We start with a 116-residue nanobody, placed against the N-acetyltransferase 9-like protein of Nematostella vectensis. Every structure and binding outcome here is a computed prediction, with no laboratory measurement behind it.

Here is the target: MKINSEVALVGNQIILVPYKEKHVPRYHEWMQSPELLEQTASERLMLQQEYDMQQSWLNDENKCTFIVLDKQKWNDNGNNEIESMAGDVNLFFNDPDDLHVAEIEIMIAEPSSRGRGLGKEALLIMMSYGISKLHVNRFTAKIGHDNEPSLSLFNKLGFTKISESEVFKEVTLKFDSNNFTNLTADVTELHYPIKTQA

And here is the starting binder: QLQLVESGGGLVQAGGSLRLSCTASGSAEIMGWFRQGPGKEREFVAYIFVAIGVTYYADSVKGRFTISRDNAKNTLYLQMNSLKSEDTAVYYCAARGYGRRYFDVWGKGTRVTVSS

Numbering runs sequentially along each chain, not by an antibody scheme. The binder's Y47, F49, A51, I52 and Y56 lie along the target helix running from Q48 to N59. Nearby, binder E29 hydrogen-bonds to target W57 and forms a salt bridge with K63. The binder loop carrying Y98, R100, R101 and Y102 reaches across to the target's strands and its A41 to E43 loop. Each candidate is built on the best design so far, the incumbent.

## Candidate 1: Y98R/R100P/R101Y

Binder Y98 touches target D60, N62, F92 and N94, R100 pairs with target E170, and R101 makes backbone hydrogen bonds to target A41 and E43. If the binder undergoes these replacements, its complex is predicted to form far less readily. No reliable pose emerges, so we cannot single out a cause.

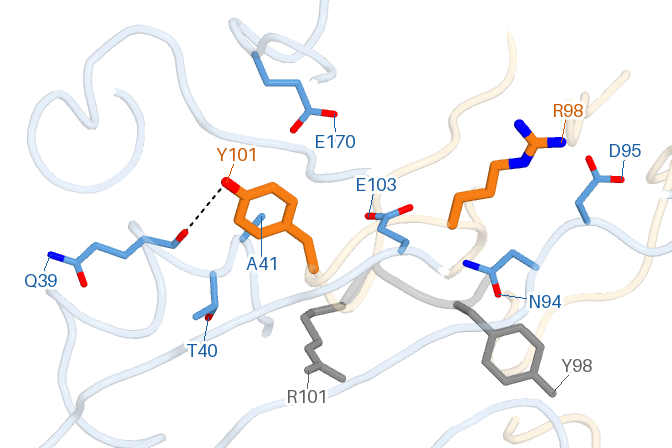
R101Y and Y98R near target A41, N94 and E170, with old side chains gray, new ones orange and target residues blue. These views use one predicted model apiece and draw its polar contacts as dashes; the text counts only contacts that most of the models share.

## Candidate 2: R100P

Now take R100 alone, which pairs with target E170 near the positive K142. Computed against the incumbent, R100P is negative for binding. Proline meets target T40 and E105, and its backbone bonds to S42, but these contacts apparently cannot repay the lost salt bridge.

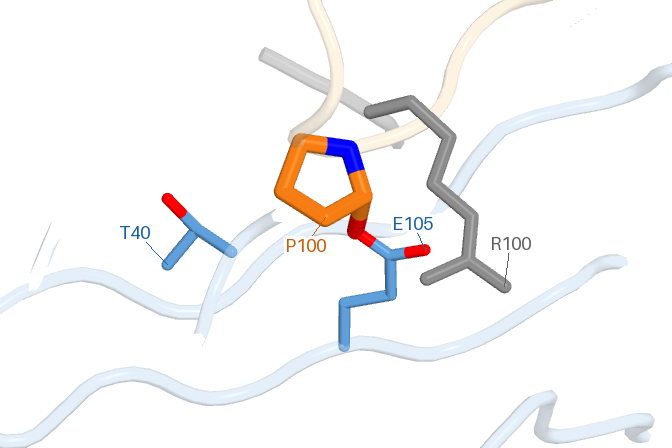
R100P with target T40 and E105, the old binder overlaid on the new pose.

## Candidate 3: Y56R/Y98G/R101F

Binder Y56 lies against target Q49 and hydrogen-bonds to D52, Y98 covers the patch around target F92, and R101 holds the target loop. This binder is a far weaker predicted hit than the incumbent. It has no dependable placement, perhaps because several supports change at once.

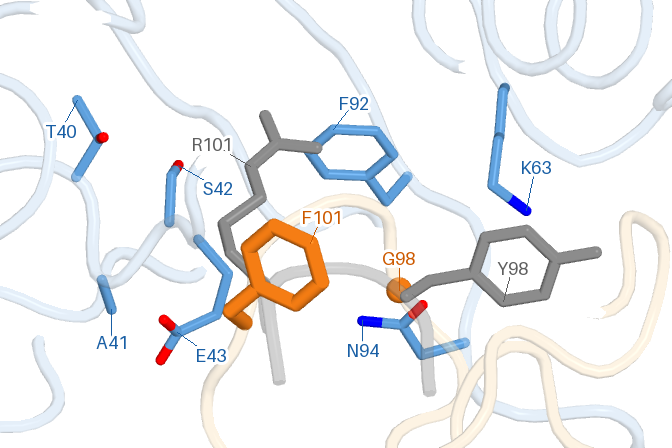
R101F and Y98G with target T40 to E43, K63, F92 and N94.

## Candidate 4: Y102Q

Binder Y102 rests against target A41 and F168. Set against the incumbent, Y102Q shows superior predicted binding, and we carry it forward. Glutamine only grazes target Q39, while binder Y98 gains contact with target K63. The loop may settle differently, though the contacts offer little explanation.

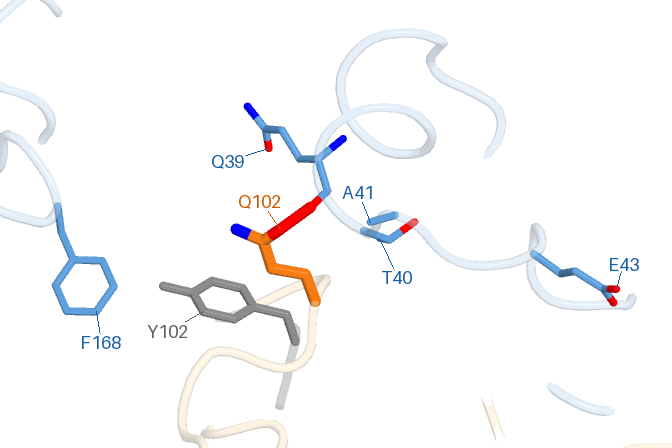
Y102Q with target Q39, A41 and F168.

## Candidate 5: Q102K

That glutamine, just brushing target Q39, now becomes lysine. With Q102K, the complex is expected to form about as readily, so glutamine stays. Lysine reaches target A41 and E43, and binder R101 gains a hydrogen bond to target Y27. Notice that added contacts need not improve a design.

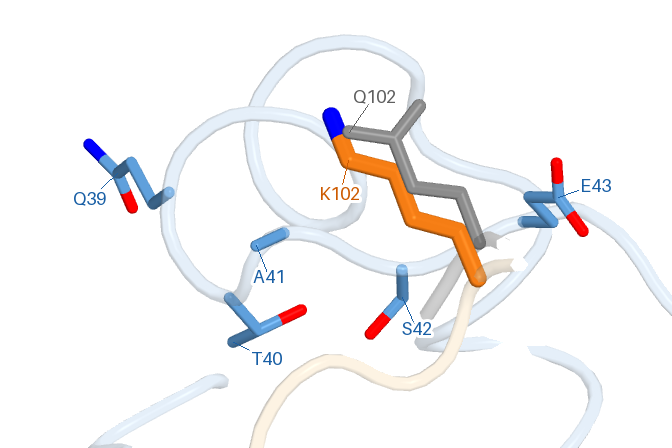
Q102K beside target Q39 to E43.

## Candidate 6: F49Y

Over on the helix, binder F49 sits against target D52 and M53. The computed outcome for F49Y is strongly negative for binding. The ring now meets target M53 and S56, and binder A51 and I52 lose helix contacts. The added hydroxyl probably disrupts a close fit, dislodging its neighbours.

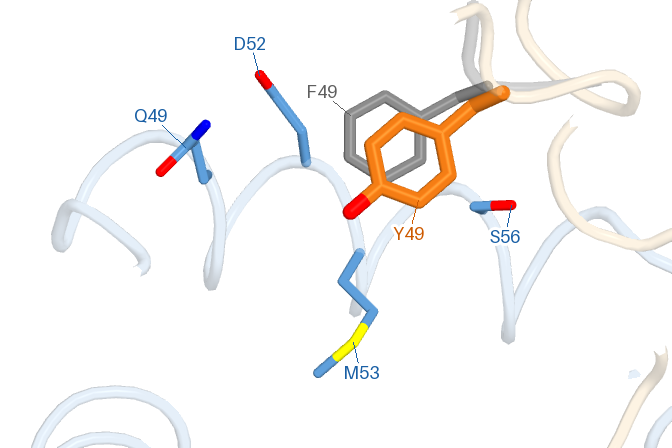
F49Y against target Q49, D52, M53 and S56.

## Candidate 7: A51V/R96Q/Y98R

Binder A51 touches target S56 and D60, R96 skims target M53, and Y98 hydrogen-bonds to target D60 beside F92. The result is a weaker predicted hit than the incumbent. Valine meets target N59 and D60, and glutamine still skims M53. R98 swings over to target E170, while binder R100 loses that partner. Competition between the arginines may contribute.

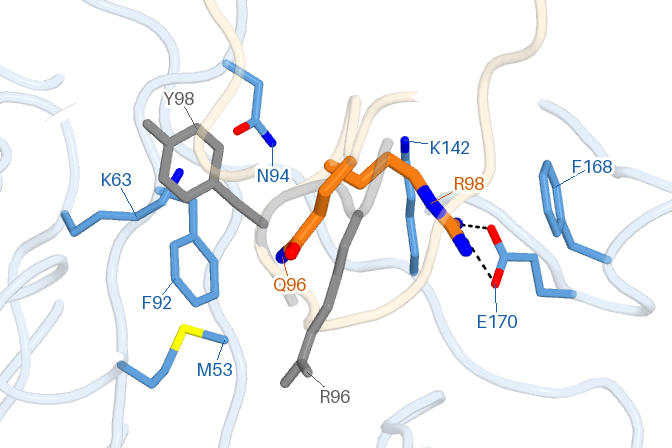
Y98R and R96Q with target M53, F92, K142 and E170.

## Candidate 8: Y98R

Here we isolate Y98, whose ring lies among target D60, N62, K63, F92 and N94. Set against the incumbent, Y98R is inferior in modelled binding. Arginine pairs with target D60 and hydrogen-bonds to F93 and N94, but approaches the positive K63. Binder R100 again loses target E170. That loss and the repulsion plausibly outweigh the gains.

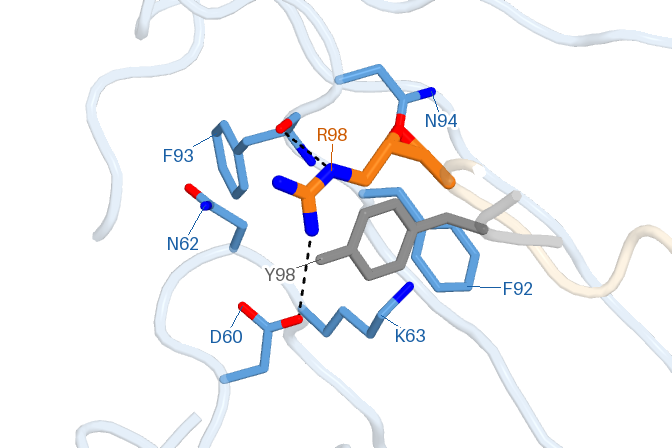
Y98R among target D60, N62, K63 and F92 to N94.

## Candidate 9: V54I/G97R/Y98R

Binder V54 grazes target D52, G97 has no lasting contact, and Y98 occupies its patch by target D60. With these replacements, the complex is predicted to form more readily, and all three enter the incumbent.

I54 now rests against target D52, while R97 finds no steady partner. R98 pairs with target D60 without crowding K63, and binder R100 keeps target E170 while adding E103. Since Y98R alone hurts, one or both companions seem to change its setting, but we cannot say which.

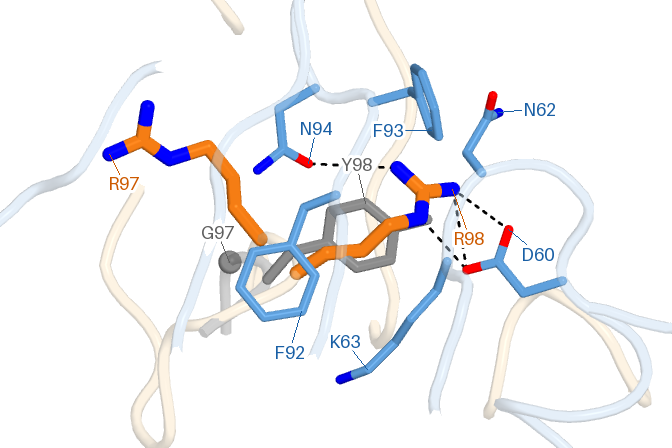
Y98R and G97R near target D60, N62, F92 and N94.

## Candidate 10: E29M/Y56T/G99T

Binder E29 bonds to target W57 and K63, Y56 bonds to target D52, and G99 lightly touches target K63, F92 and E105. Computed against the incumbent, the outcome is heavily negative for binding. No trustworthy pose remains. Losing both a charge pair and an aromatic contact is a possible cause, as is stiffening the loop.

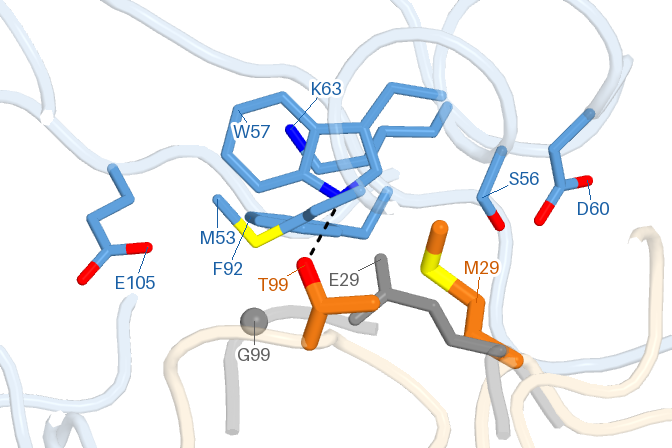
E29M and G99T with target W57, K63, F92 and E105.

## Candidate 11: A51V

Binder A51 sits at the helix's end, against target S56, N59 and D60. The binder with A51V is a comparable predicted hit, and alanine stays. Valine keeps target N59 and D60, while binder I52 loses N59. There seems to be room for a little bulk, but no reward.

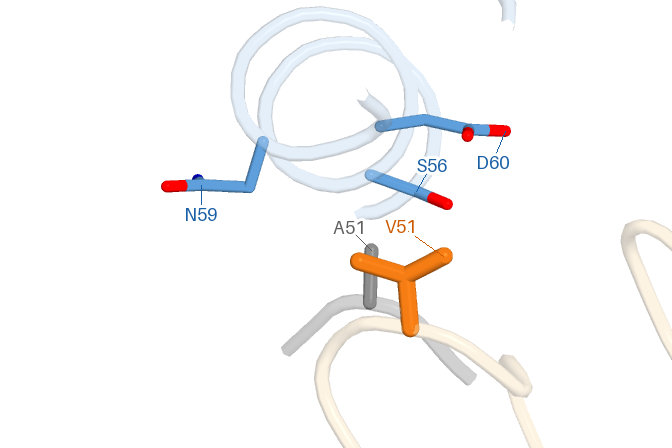
A51V beside target S56, N59 and D60.

## Candidate 12: E29D/Y56R/R98S

Binder E29 and R98 form salt bridges with target K63 and D60 respectively, and Y56 lies on target Q49 and D52. Set against the incumbent, this variant's predicted binding is far inferior. Its placement is uncertain. Shorter side chains may miss their partners, and the tyrosine ring is gone too, so the causes stay entangled.

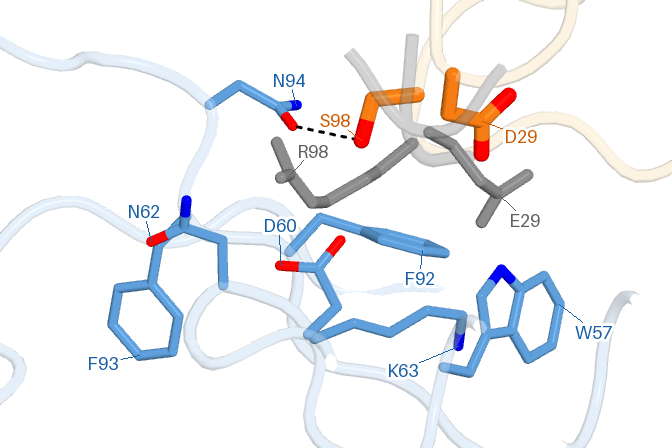
R98S and E29D with target W57, D60, K63 and F92.

## Candidate 13: R96L

Binder R96 makes only glancing contact with target E43 and M53. If it becomes leucine, the complex is expected to form about as readily, and the incumbent stands. Leucine has no persistent contact, while binder R101 gains a salt bridge to target E50 and R100 loses target E103. Position 96 looks peripheral.

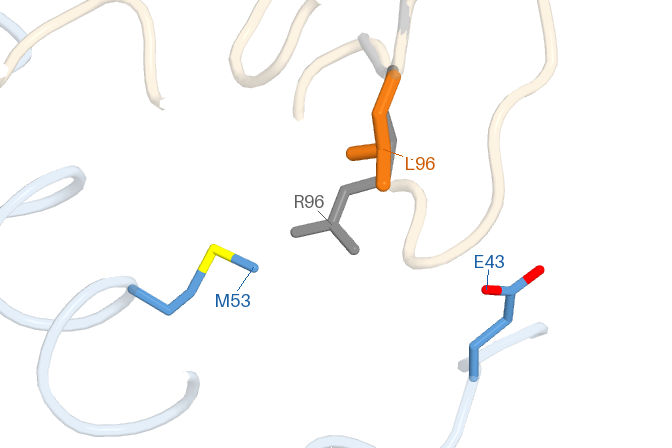
R96L near target E43 and M53.

## Candidate 14: G99Y

Binder G99, with no side chain, just brushes target K63, F92 and E105. The computed outcome for G99Y is sharply negative for binding. Tyrosine hydrogen-bonds to target Y27 and E50 and contacts M53, W57 and F92, but the pose moves, and binder E29 and A51 lose contacts. Accommodating the ring probably costs the wider fit.

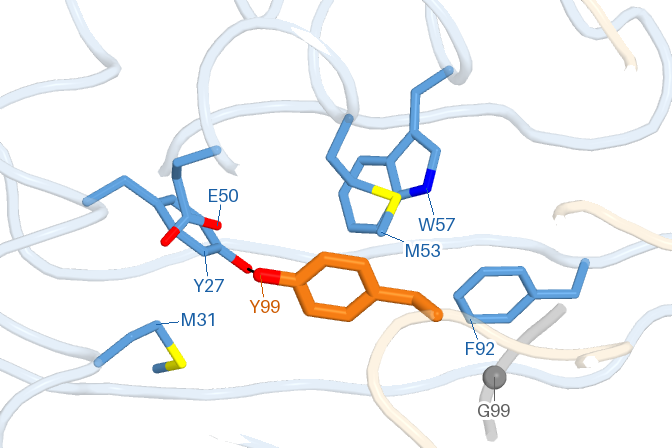
G99Y among target Y27, E50, M53 and W57, the old binder overlaid on the new pose.

## Candidate 15: R96Q

We return to R96, at the fringe of target E43 and M53. The binder with R96Q is a slightly stronger predicted hit and becomes the incumbent. Glutamine holds no steady contact, and binder R101 gains target E50 as R100 loses target E103. Leucine produces that same exchange, so it does not explain this small edge.

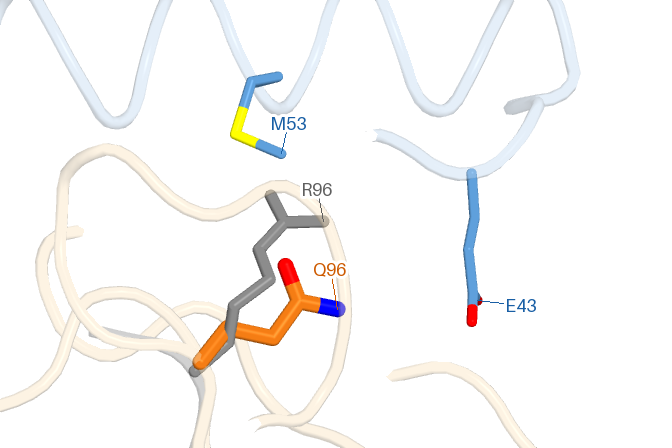
R96Q near target E43 and M53.

## Candidate 16: Q102Y

Binder Q102, now resting on target E43, reverts to tyrosine. Set against the incumbent, its predicted binding is essentially indistinguishable, and we keep glutamine. Tyrosine contacts target T40 and bonds through its backbone to S42, while binder R101 loses its backbone bond to target E43. Glutamine's earlier advantage apparently depends on the surrounding sequence.

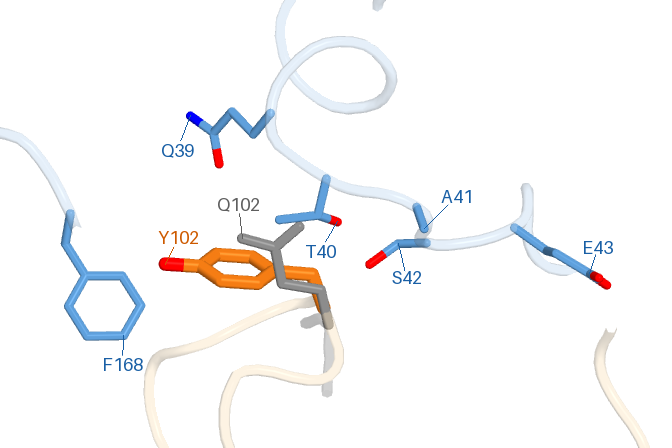
Q102Y with target Q39 to E43 and F168.

## Candidate 17: Y47L

Binder Y47 hydrogen-bonds to target Q49. With Y47L, the complex is predicted to form about as readily, so the incumbent remains. Leucine cannot make that bond and scarcely reaches target Q49. The bond seems dispensable, perhaps because water can substitute for it.

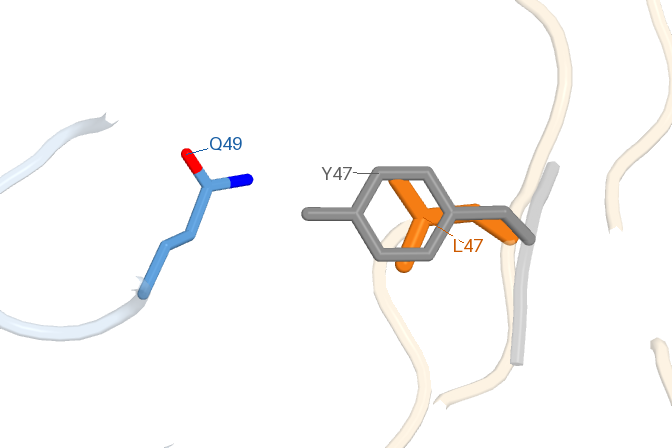
Y47L beside target Q49.

## Candidate 18: F49E/I52M/Q102M

Binder F49 and I52 together cover target D52, M53, Q55, S56 and N59, while Q102 touches target E43. Computed against the incumbent, the outcome is strongly negative for binding. No reliable pose appears. Swapping a ring for a negative charge beside target D52 is a reasonable suspect, though it is never tested alone.

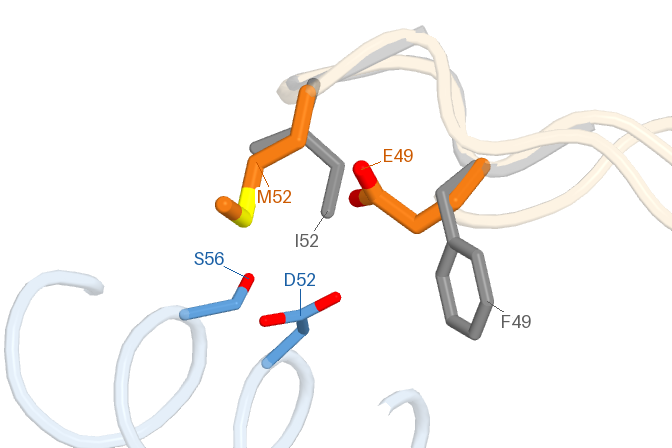
I52M and F49E with target D52 and S56, the old binder overlaid on the new pose.

## The resulting design

The best design carries V54I/R96Q/G97R/Y98R/Y102Q. Its predicted binding is far better than the start's, and its interface is modelled with confidence.

Here is its sequence: QLQLVESGGGLVQAGGSLRLSCTASGSAEIMGWFRQGPGKEREFVAYIFVAIGITYYADSVKGRFTISRDNAKNTLYLQMNSLKSEDTAVYYCAAQRRGRRQFDVWGKGTRVTVSS

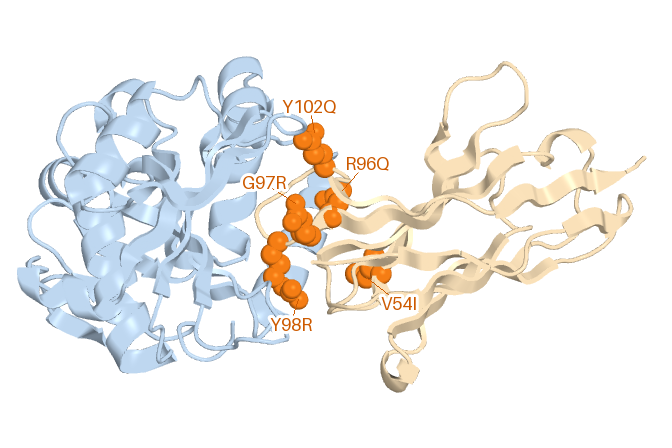
The final complex, with the target pale blue, the binder pale orange and side chains changed from the start as orange spheres.

So what does this target want? Along its helix, the predictions favor a close, largely hydrophobic fit from the binder: phenylalanine at 49, alanine or valine at 51, and isoleucine at 52 and 54. They also favor keeping binder Y56 against target D52 and binder E29 against target W57 and K63, although positions 29, 52, 54 and 56 change only in combinations.

In the binder's loop, they favor glycine at 99, R100 paired with target E170, and R101 lying along the target's loop. Arginine at 98, facing target D60, is favored only in the company of I54 and R97. Binder positions 47, 96 and 102 are more forgiving, with glutamine a reasonable choice at the last two.

The predictions argue against tyrosine at 49, a bulky ring at 99, anything that separates binder R100 from target E170, and replacing several of these supports at once.